# Substitutions in a minibinder against a Providencia tail fiber assembly protein

The surface covered by this 77-residue minibinder lay on a tail fiber assembly protein from Providencia, represented here by what may be a single domain. It combined a loop near the target's N-terminus with short helical stretches, and mixed hydrophobic side chains with charged ones. Every structure and binding outcome described here came from computation, not experiment.

Target sequence: MQLNNFIQYTPDDEKRIQSIQYFISDNGVDFYDSFEEFKLKYKIGFDKQGIIRTVSEDISAIYPLDLSIVDVSSLPTGFNIDGRWIYKNGAIMQYEPSLEESVFLASQQKQLLLEEATAALAPLQDAVGLGIATDEEREQLRAWKEYRVILNRVDTSLAPDIDWPQKPE

Starting binder sequence: SLKGMFYKLMLALISKSKEEIEKQIEDLSPEKKELVLEAVEIMTEAKKKGEVSKIEIDDEKMEKIAEALKEVFKKEQ

Modelled complex:
Amino acid sequence: MQLNNFIQYTPDDEKRIQSIQYFISDNGVDFYDSFEEFKLKYKIGFDKQGIIRTVSEDISAIYPLDLSIVDVSSLPTGFNIDGRWIYKNGAIMQYEPSLEESVFLASQQKQLLLEEATAALAPLQDAVGLGIATDEEREQLRAWKEYRVILNRVDTSLAPDIDWPQKPE
Amino acid sequence: SLKGMFYKLMLALISKSKEEIEKQIEDLSPEKKELVLEAVEIMTEAKKKGEVSKIEIDDEKMEKIAEALKEVFKKEQ
Repeated sequence: MQLNNFIQYTPDDEKRIQSIQYFISDNGVDFYDSFEEFKLKYKIGFDKQGIIRTVSEDISAIYPLDLSIVDVSSLPTGFNIDGRWIYKNGAIMQYEPSLEESVFLASQQKQLLLEEATAALAPLQDAVGLGIATDEEREQLRAWKEYRVILNRVDTSLAPDIDWPQKPE
Repeated sequence: SLKGMFYKLMLALISKSKEEIEKQIEDLSPEKKELVLEAVEIMTEAKKKGEVSKIEIDDEKMEKIAEALKEVFKKEQ
């Protein structure tokens, strides 16, 4: 059973009770008139983007405003109301970022890691330049330089499947 | 529909305390009051179990209860 795009409405005066909110689907079905039609175990509410915003086994626990409601017999493993699950084409699916979004996020991560490496190198380079570096500081300098070289070679167009180099300890 | 009205009004009614429910329906005839209180018990139990849409109250009783409660709630307006 599925009813779409519930909005609030005002029934005719003879049927209206002022203390009661009334909701109607886009095909003209009153929400409370539909309670017995939702027979499957889980009732989910999703918005116009298809993002699942609520779930209940009890239809009376759903506030239907600006939602479509569908019932399903089971929920996918790991399902929750975190904004990362959508209802599309009769199925509950986890939202995934587009390839373009994934590449953009990977590019931002690469830039952040490069900035961190540059900041870590600065005091080590100073200690070497002043001739006061310890053996440990010289080894750290080498490790951070090697890390930054490998990091700069990372191809973010391969997102989300990126092998990030391990930071020096 | 009278079924939809039953669900709306019963859910509003059972959200109240037992004392508030009894006061709100005090002017109903003894027969109507008994029907309403029986339905309150059934609906309260169904809501605890998440089974509101699966209650077993026949349509004739639902209609009688809906009409009685319609008058009760309109009296508050």

Each mutant was made from the working design, the best binder up to that point, and compared with it.

## M5F

Where M5F was made, the binder's predicted affinity slipped. Met5, in the binder's first helix, had only grazed the target's Lys15 and Ile17, and the mutant could not be placed reliably on the target. A rigid ring may have fitted this margin less easily than flexible methionine. Met5 was kept.

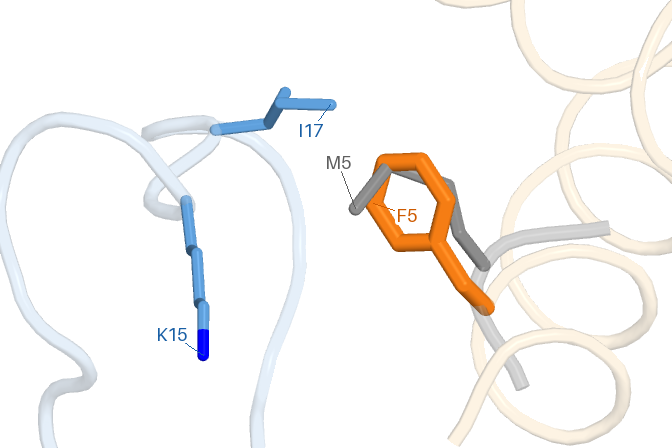
M5F overlaid on the earlier pose near Lys15 and Ile17, with the old side chain gray, the new one orange and target residues blue. These views use one predicted model apiece and draw its polar contacts as dashes; the text goes by what most predictions agree on, which may be fewer bonds.

## K3S

With K3S, the binder's modelled hold on the target loosened greatly. Lys3, in helix 1, had lain against the target's Glu36 and formed a salt bridge with it. Serine has neither the reach nor the charge for this role, which probably explained why no dependable binding arrangement emerged. Lys3 stayed.

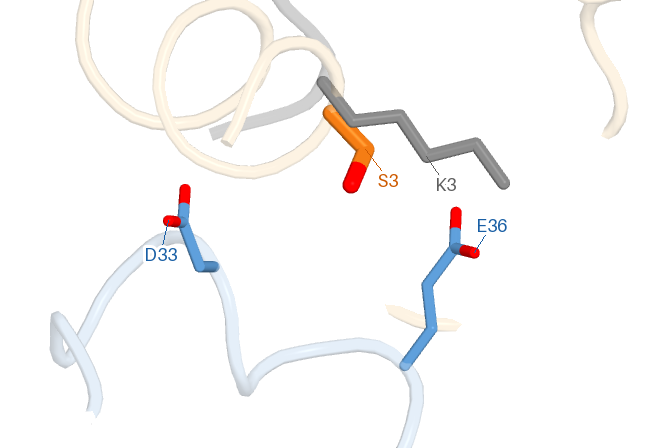
K3S overlaid on the earlier pose, with the target's Asp33 and Glu36.

## Y7K

The Y7K mutant looked like a long step backward in predicted binding. Tyr7, in helix 1, had packed against the target's Phe35 and Glu36 and hydrogen-bonded to the latter. Lysine could in principle pair with glutamate, but it lacks a broad aromatic face, and the mutant's position on the target was uncertain. Tyrosine was retained.

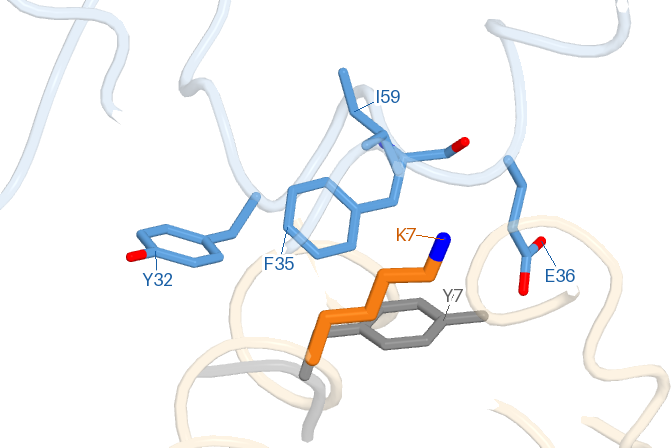
Y7K overlaid on the earlier pose, with the target's Tyr32, Phe35, Glu36 and Ile59.

## K74L

Where K74L was made, predicted affinity climbed. Lys74, in helix 4, had rested on the target's Ile17 and hydrogen-bonded to the backbone of Glu14. Leucine gave up that bond but kept the packing, while the binder's Gln77 gained a hydrogen bond to the backbone of the target's Arg16. A nonpolar side chain plausibly made a better neighbor for isoleucine. This mutant became the working design.

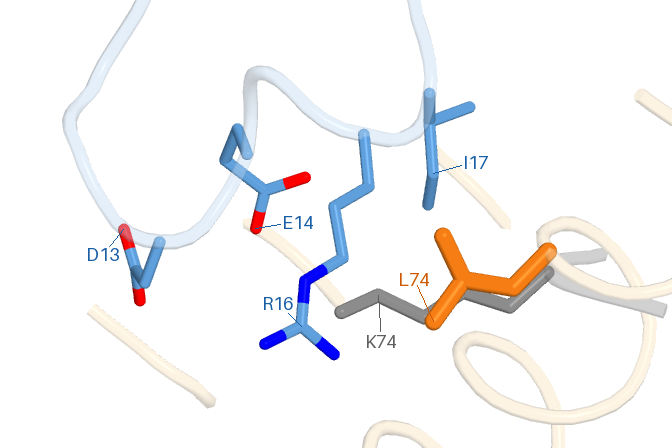
K74L beside the target's Asp13, Glu14, Arg16 and Ile17.

## S53P

With S53P, the computed hold weakened sharply, and no trustworthy complex was obtained. Ser53, in a binder loop, had sat against the target's Phe35. Proline restricts the backbone and removes both the amide hydrogen and the hydroxyl, so it may have disturbed a closely fitted loop. The substitution was dropped.

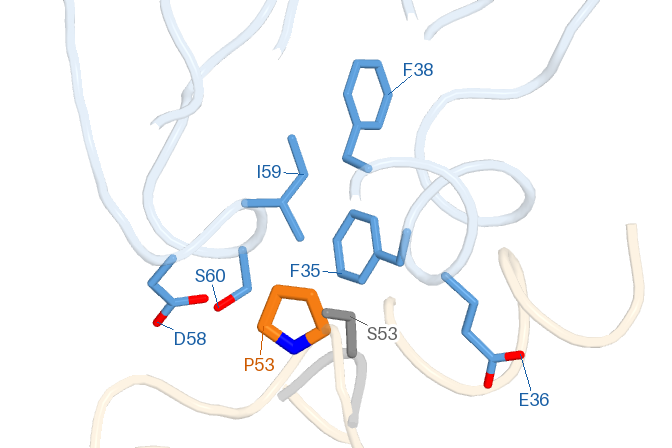
S53P overlaid on the earlier pose, with the target's Phe35, Glu36, Phe38, Asp58, Ile59 and Ser60.

## K70I

The K70I mutant was predicted to be an improvement. Lys70, in helix 4, had made only glancing contact with the target's Asp13 and Ile17, whereas isoleucine packed against the target's Lys15. The methylene groups of a lysine offer a nonpolar surface, and isoleucine could presumably use it without bringing a like charge nearby. K70I joined K74L in the working design.

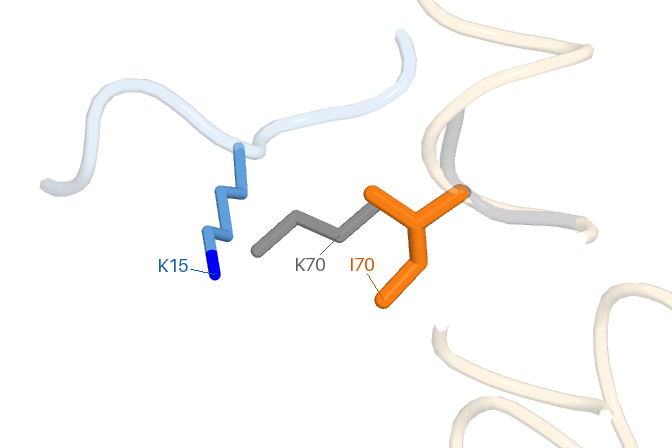
K70I beside the target's Lys15, with the previous binder overlaid on the new pose.

## G4I

Where G4I was made, expected affinity fell steeply. The backbone of Gly4, in helix 1, had hydrogen-bonded to the target's Asp33. Having no side chain, glycine lets a helix approach its partner very closely, and branched isoleucine probably obstructed that approach. The mutant found no convincing placement, and Gly4 remained.

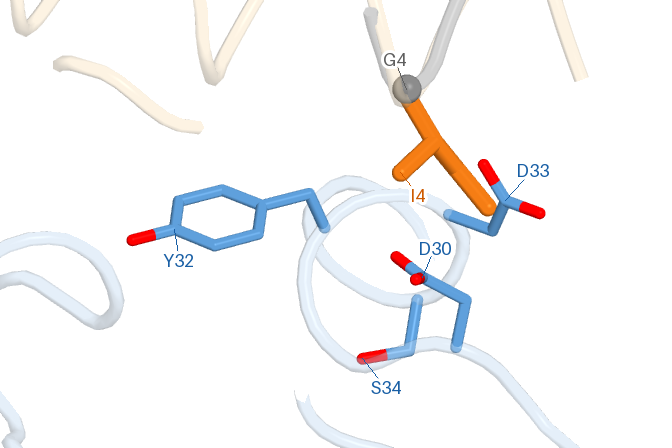
G4I overlaid on the earlier pose, with the target's Asp30, Tyr32, Asp33 and Ser34.

## A12L

With A12L, the predicted grip became much weaker. Ala12, farther along helix 1, had just brushed the target's Ile20. Leucine might have extended this hydrophobic contact, but the modelled complex was unreliable, suggesting that there was too little room for it. Alanine was kept.

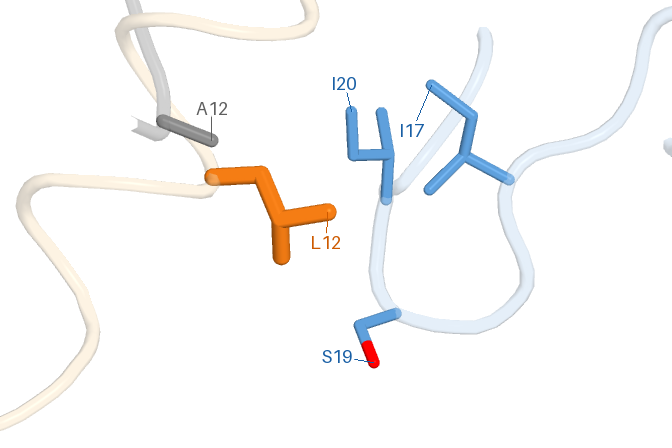
A12L near the target's Ile17, Ser19 and Ile20.

## F73R

In the predictions, the F73R mutant was a major setback. Phe73, in helix 4, had packed against the target's Ile17. Arginine put a charged group, costly to strip of water, where a nonpolar ring had been. This mismatch was a likely reason that no credible bound arrangement appeared, and Phe73 stayed.

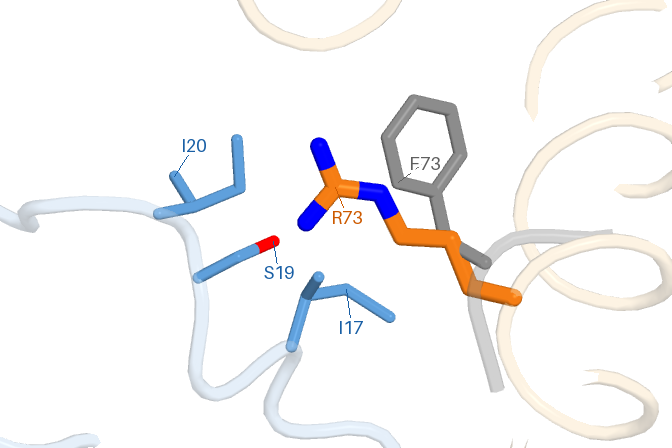
F73R overlaid on the earlier pose, with the target's Ile17, Ser19 and Ile20.

## K8R

Where K8R was made, computed affinity rose. Lys8, in helix 1, had packed against the target's Ile20, Tyr22 and Tyr32 and formed a salt bridge with Asp30, and arginine kept all these partners. Its flat guanidinium group may have suited the aromatic rings and the carboxylate better. The gain came even though the binder's Lys47, in helix 3, lost its salt bridge to the target's Asp58 and its hydrogen bond to Ser60. K8R was carried forward.

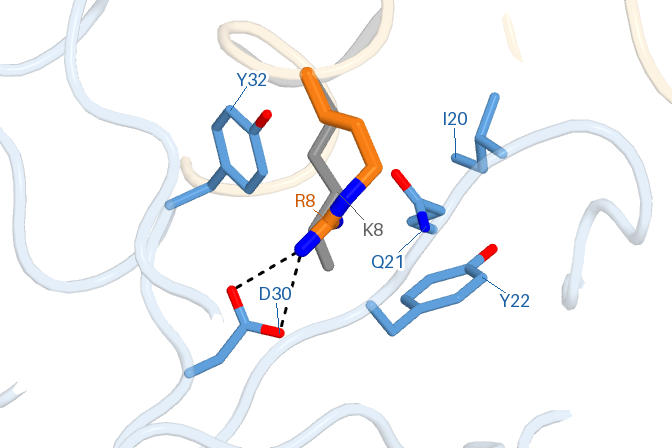
K8R among the target's Ile20, Gln21, Tyr22, Asp30 and Tyr32.

## F73W

With F73W, the modelled hold was essentially unchanged. Tryptophan packed on the target's Ile17 as phenylalanine had, so a larger aromatic group appeared to be tolerated. The binder's Met5 also settled against Ile17, and Lys47 recovered its bonds to the target's Asp58 and Ser60, without a net benefit. The working design kept Phe73.

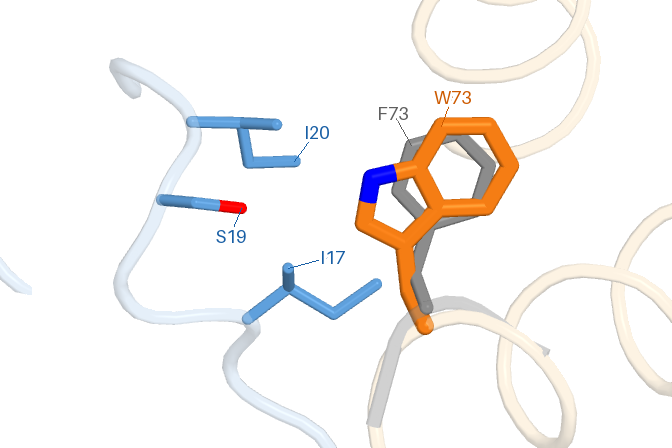
F73W near the target's Ile17, Ser19 and Ile20, with the previous binder overlaid on the new pose.

## Y7R

The Y7R mutant looked far poorer in predicted binding. Like lysine before it, arginine left the binder without a well-defined placement. Neither basic residue could stand in for Tyr7, which suggested that its ring against the target's Phe35, together with its hydrogen bond to Glu36, mattered more than an opposing charge. Tyr7 was again retained.

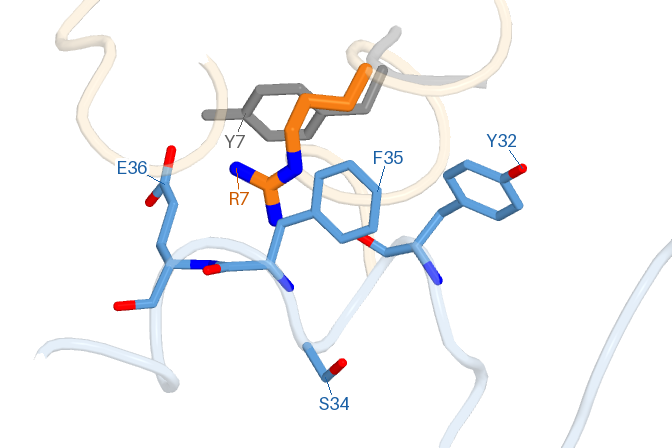
Y7R overlaid on the earlier pose, with the target's Tyr32, Ser34, Phe35 and Glu36.

## L9F

Where L9F was made, predicted affinity declined. Leu9, in helix 1, had packed on the target's Ile17. Phenylalanine reached Ile20 as well, and the binder's Lys47 regained its bonds to Asp58 and Ser60. However, the binder's Arg8 lost contact with the target's Tyr22 and Asp30, and Gln77 lost its bond to the Arg16 backbone. The bulkier ring may have shifted the surrounding interface, and it was not adopted.

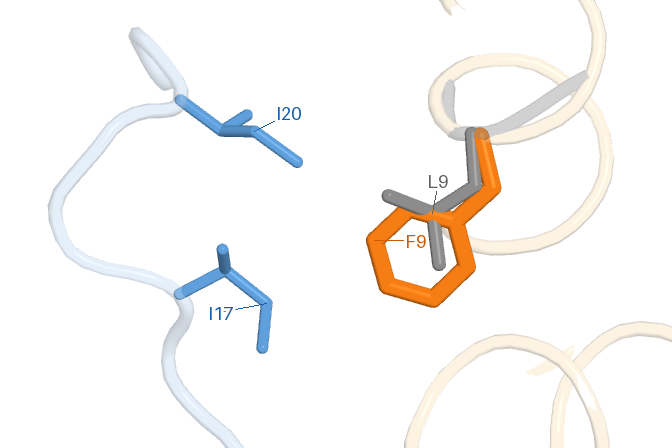
L9F beside the target's Ile17 and Ile20.

## I55V

With I55V, the expected hold stayed about the same. Neither residue at this binder loop position made steady contact with the target. Arg8 again lost its packing on the target's Tyr22 and its salt bridge to Asp30, this time without evident cost, so those losses alone probably did not explain the L9F result. Ile55 remained.

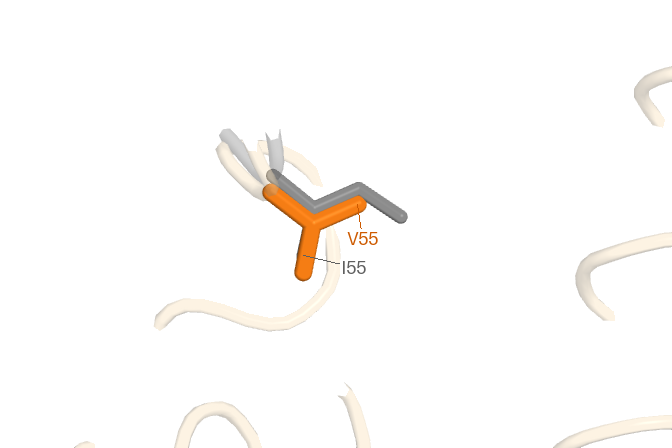
I55V, with no target residue close enough to be drawn.

## Q24F

The Q24F mutant made no real difference to predicted binding. Position 24 lay in the binder's second helix, where neither glutamine nor phenylalanine touched the target consistently. The added hydrophobic surface thus had no partner across the interface, and Gln24 was kept.

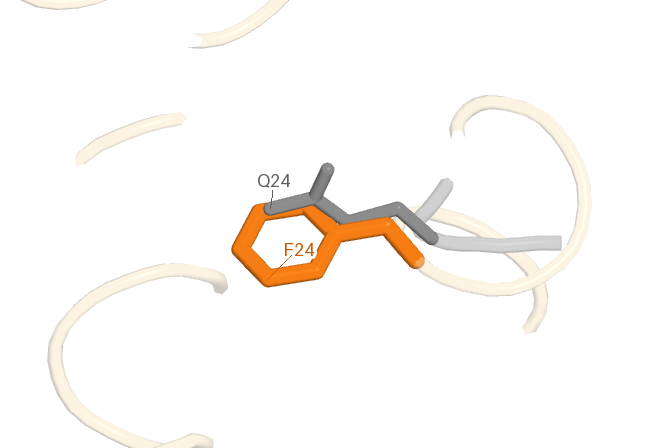
Q24F, with no target residue near enough to appear.

## F73I

Where F73I was made, modelled affinity dropped. Isoleucine still packed on the target's Ile17, and the binder's Lys47 regained its bonds to Asp58 and Ser60, so the contacts alone did not explain the decline. Taken with the tryptophan and arginine mutants, the result suggested that position 73 needed a broad aromatic surface as well as nonpolar character. Phenylalanine stayed.

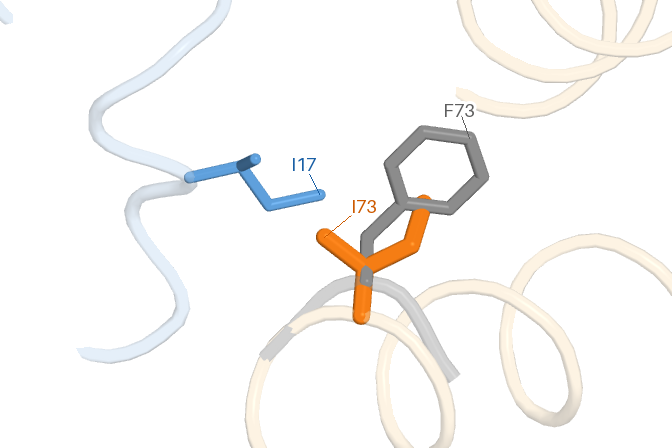
F73I beside the target's Ile17.

## I70Y

With I70Y, the predicted hold loosened markedly. Isoleucine had packed on the target's Lys15; tyrosine did so too, reached Ile17 and hydrogen-bonded to the Lys15 backbone. In helix 1, the binder's Leu11 and Ala12 gained packing on the target's Tyr32 and Ile20, respectively. However, Gly4 lost its bond to Asp33, Tyr7 its packing on Glu36, and Leu9 its packing on Ile17. The large ring apparently won local contacts at the price of reseating helix 1. Ile70 was retained.

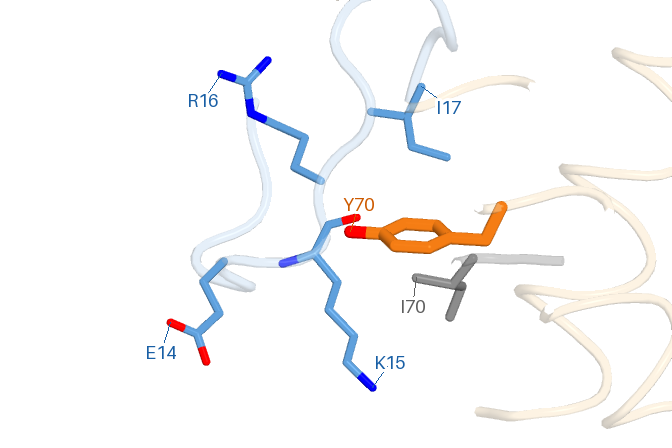
I70Y beside the target's Glu14, Lys15, Arg16 and Ile17.

## S53R

The S53R mutant was computed to bind far more weakly. The packing of Ser53 on the target's Phe35 gave way to a complex that could not be modelled with confidence. Since proline had also fared badly, this loop position seemed to need a small, unconstrained residue. The substitution was discarded.

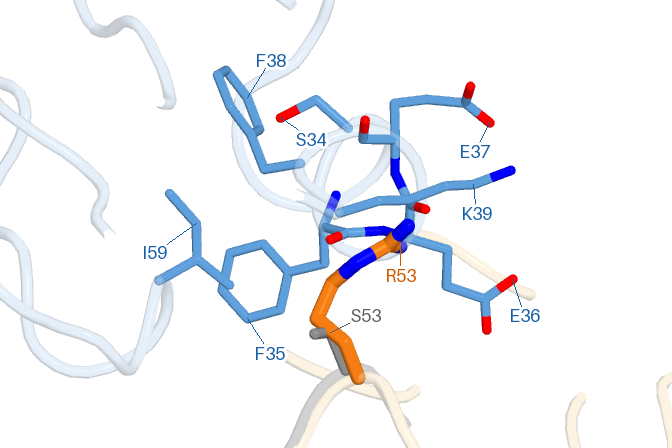
S53R overlaid on the earlier pose, with the target's Ser34 through Lys39 and Ile59.

## What the target wants from a binder

The best design combined K8R, K70I and K74L. It had a confidently modelled interface and was predicted to bind far better than the starting design.

Final binder sequence: SLKGMFYRLMLALISKSKEEIEKQIEDLSPEKKELVLEAVEIMTEAKKKGEVSKIEIDDEKMEKIAEALIEVFLKEQ

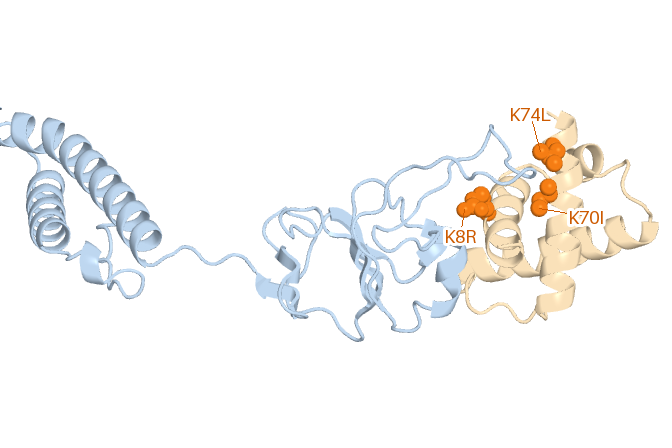
The final complex, with the target pale blue, the binder pale orange and the side chains that differ from the start shown as orange spheres.

The predictions favored a closely seated first helix. On the target's acidic patch, the binder's Lys3 supplied a long, positive side chain for Glu36, while Ser1 and the backbone of Gly4 hydrogen-bonded to Asp33. Tyr7 provided a ring for Phe35 and a hydrogen bond to Glu36. Position 8 did better with arginine than lysine among the target's Ile20, Tyr22, Asp30 and Tyr32. The binder's Leu11, Val52 and small Ser53 completed the cover over Phe35.

Along the target's loop from Lys15 to Gln18, the predictions favored nonpolar side chains of suitable size: leucine at binder positions 9 and 74, isoleucine at 70, and phenylalanine or tryptophan at 73. The binder's Gln77 added hydrogen bonds to that loop's backbone.

The changes to avoid, on these predictions, were added bulk at binder positions 4, 5, 9 and 12, tyrosine at 70, proline or arginine at 53, and loss of the lysine at 3 or the aromatic rings at 7 and 73. Substitutions away from the interface offered no predicted gain, and extra contacts were no guarantee of one. The favored side chains matched their target neighbors while leaving helix 1 in place.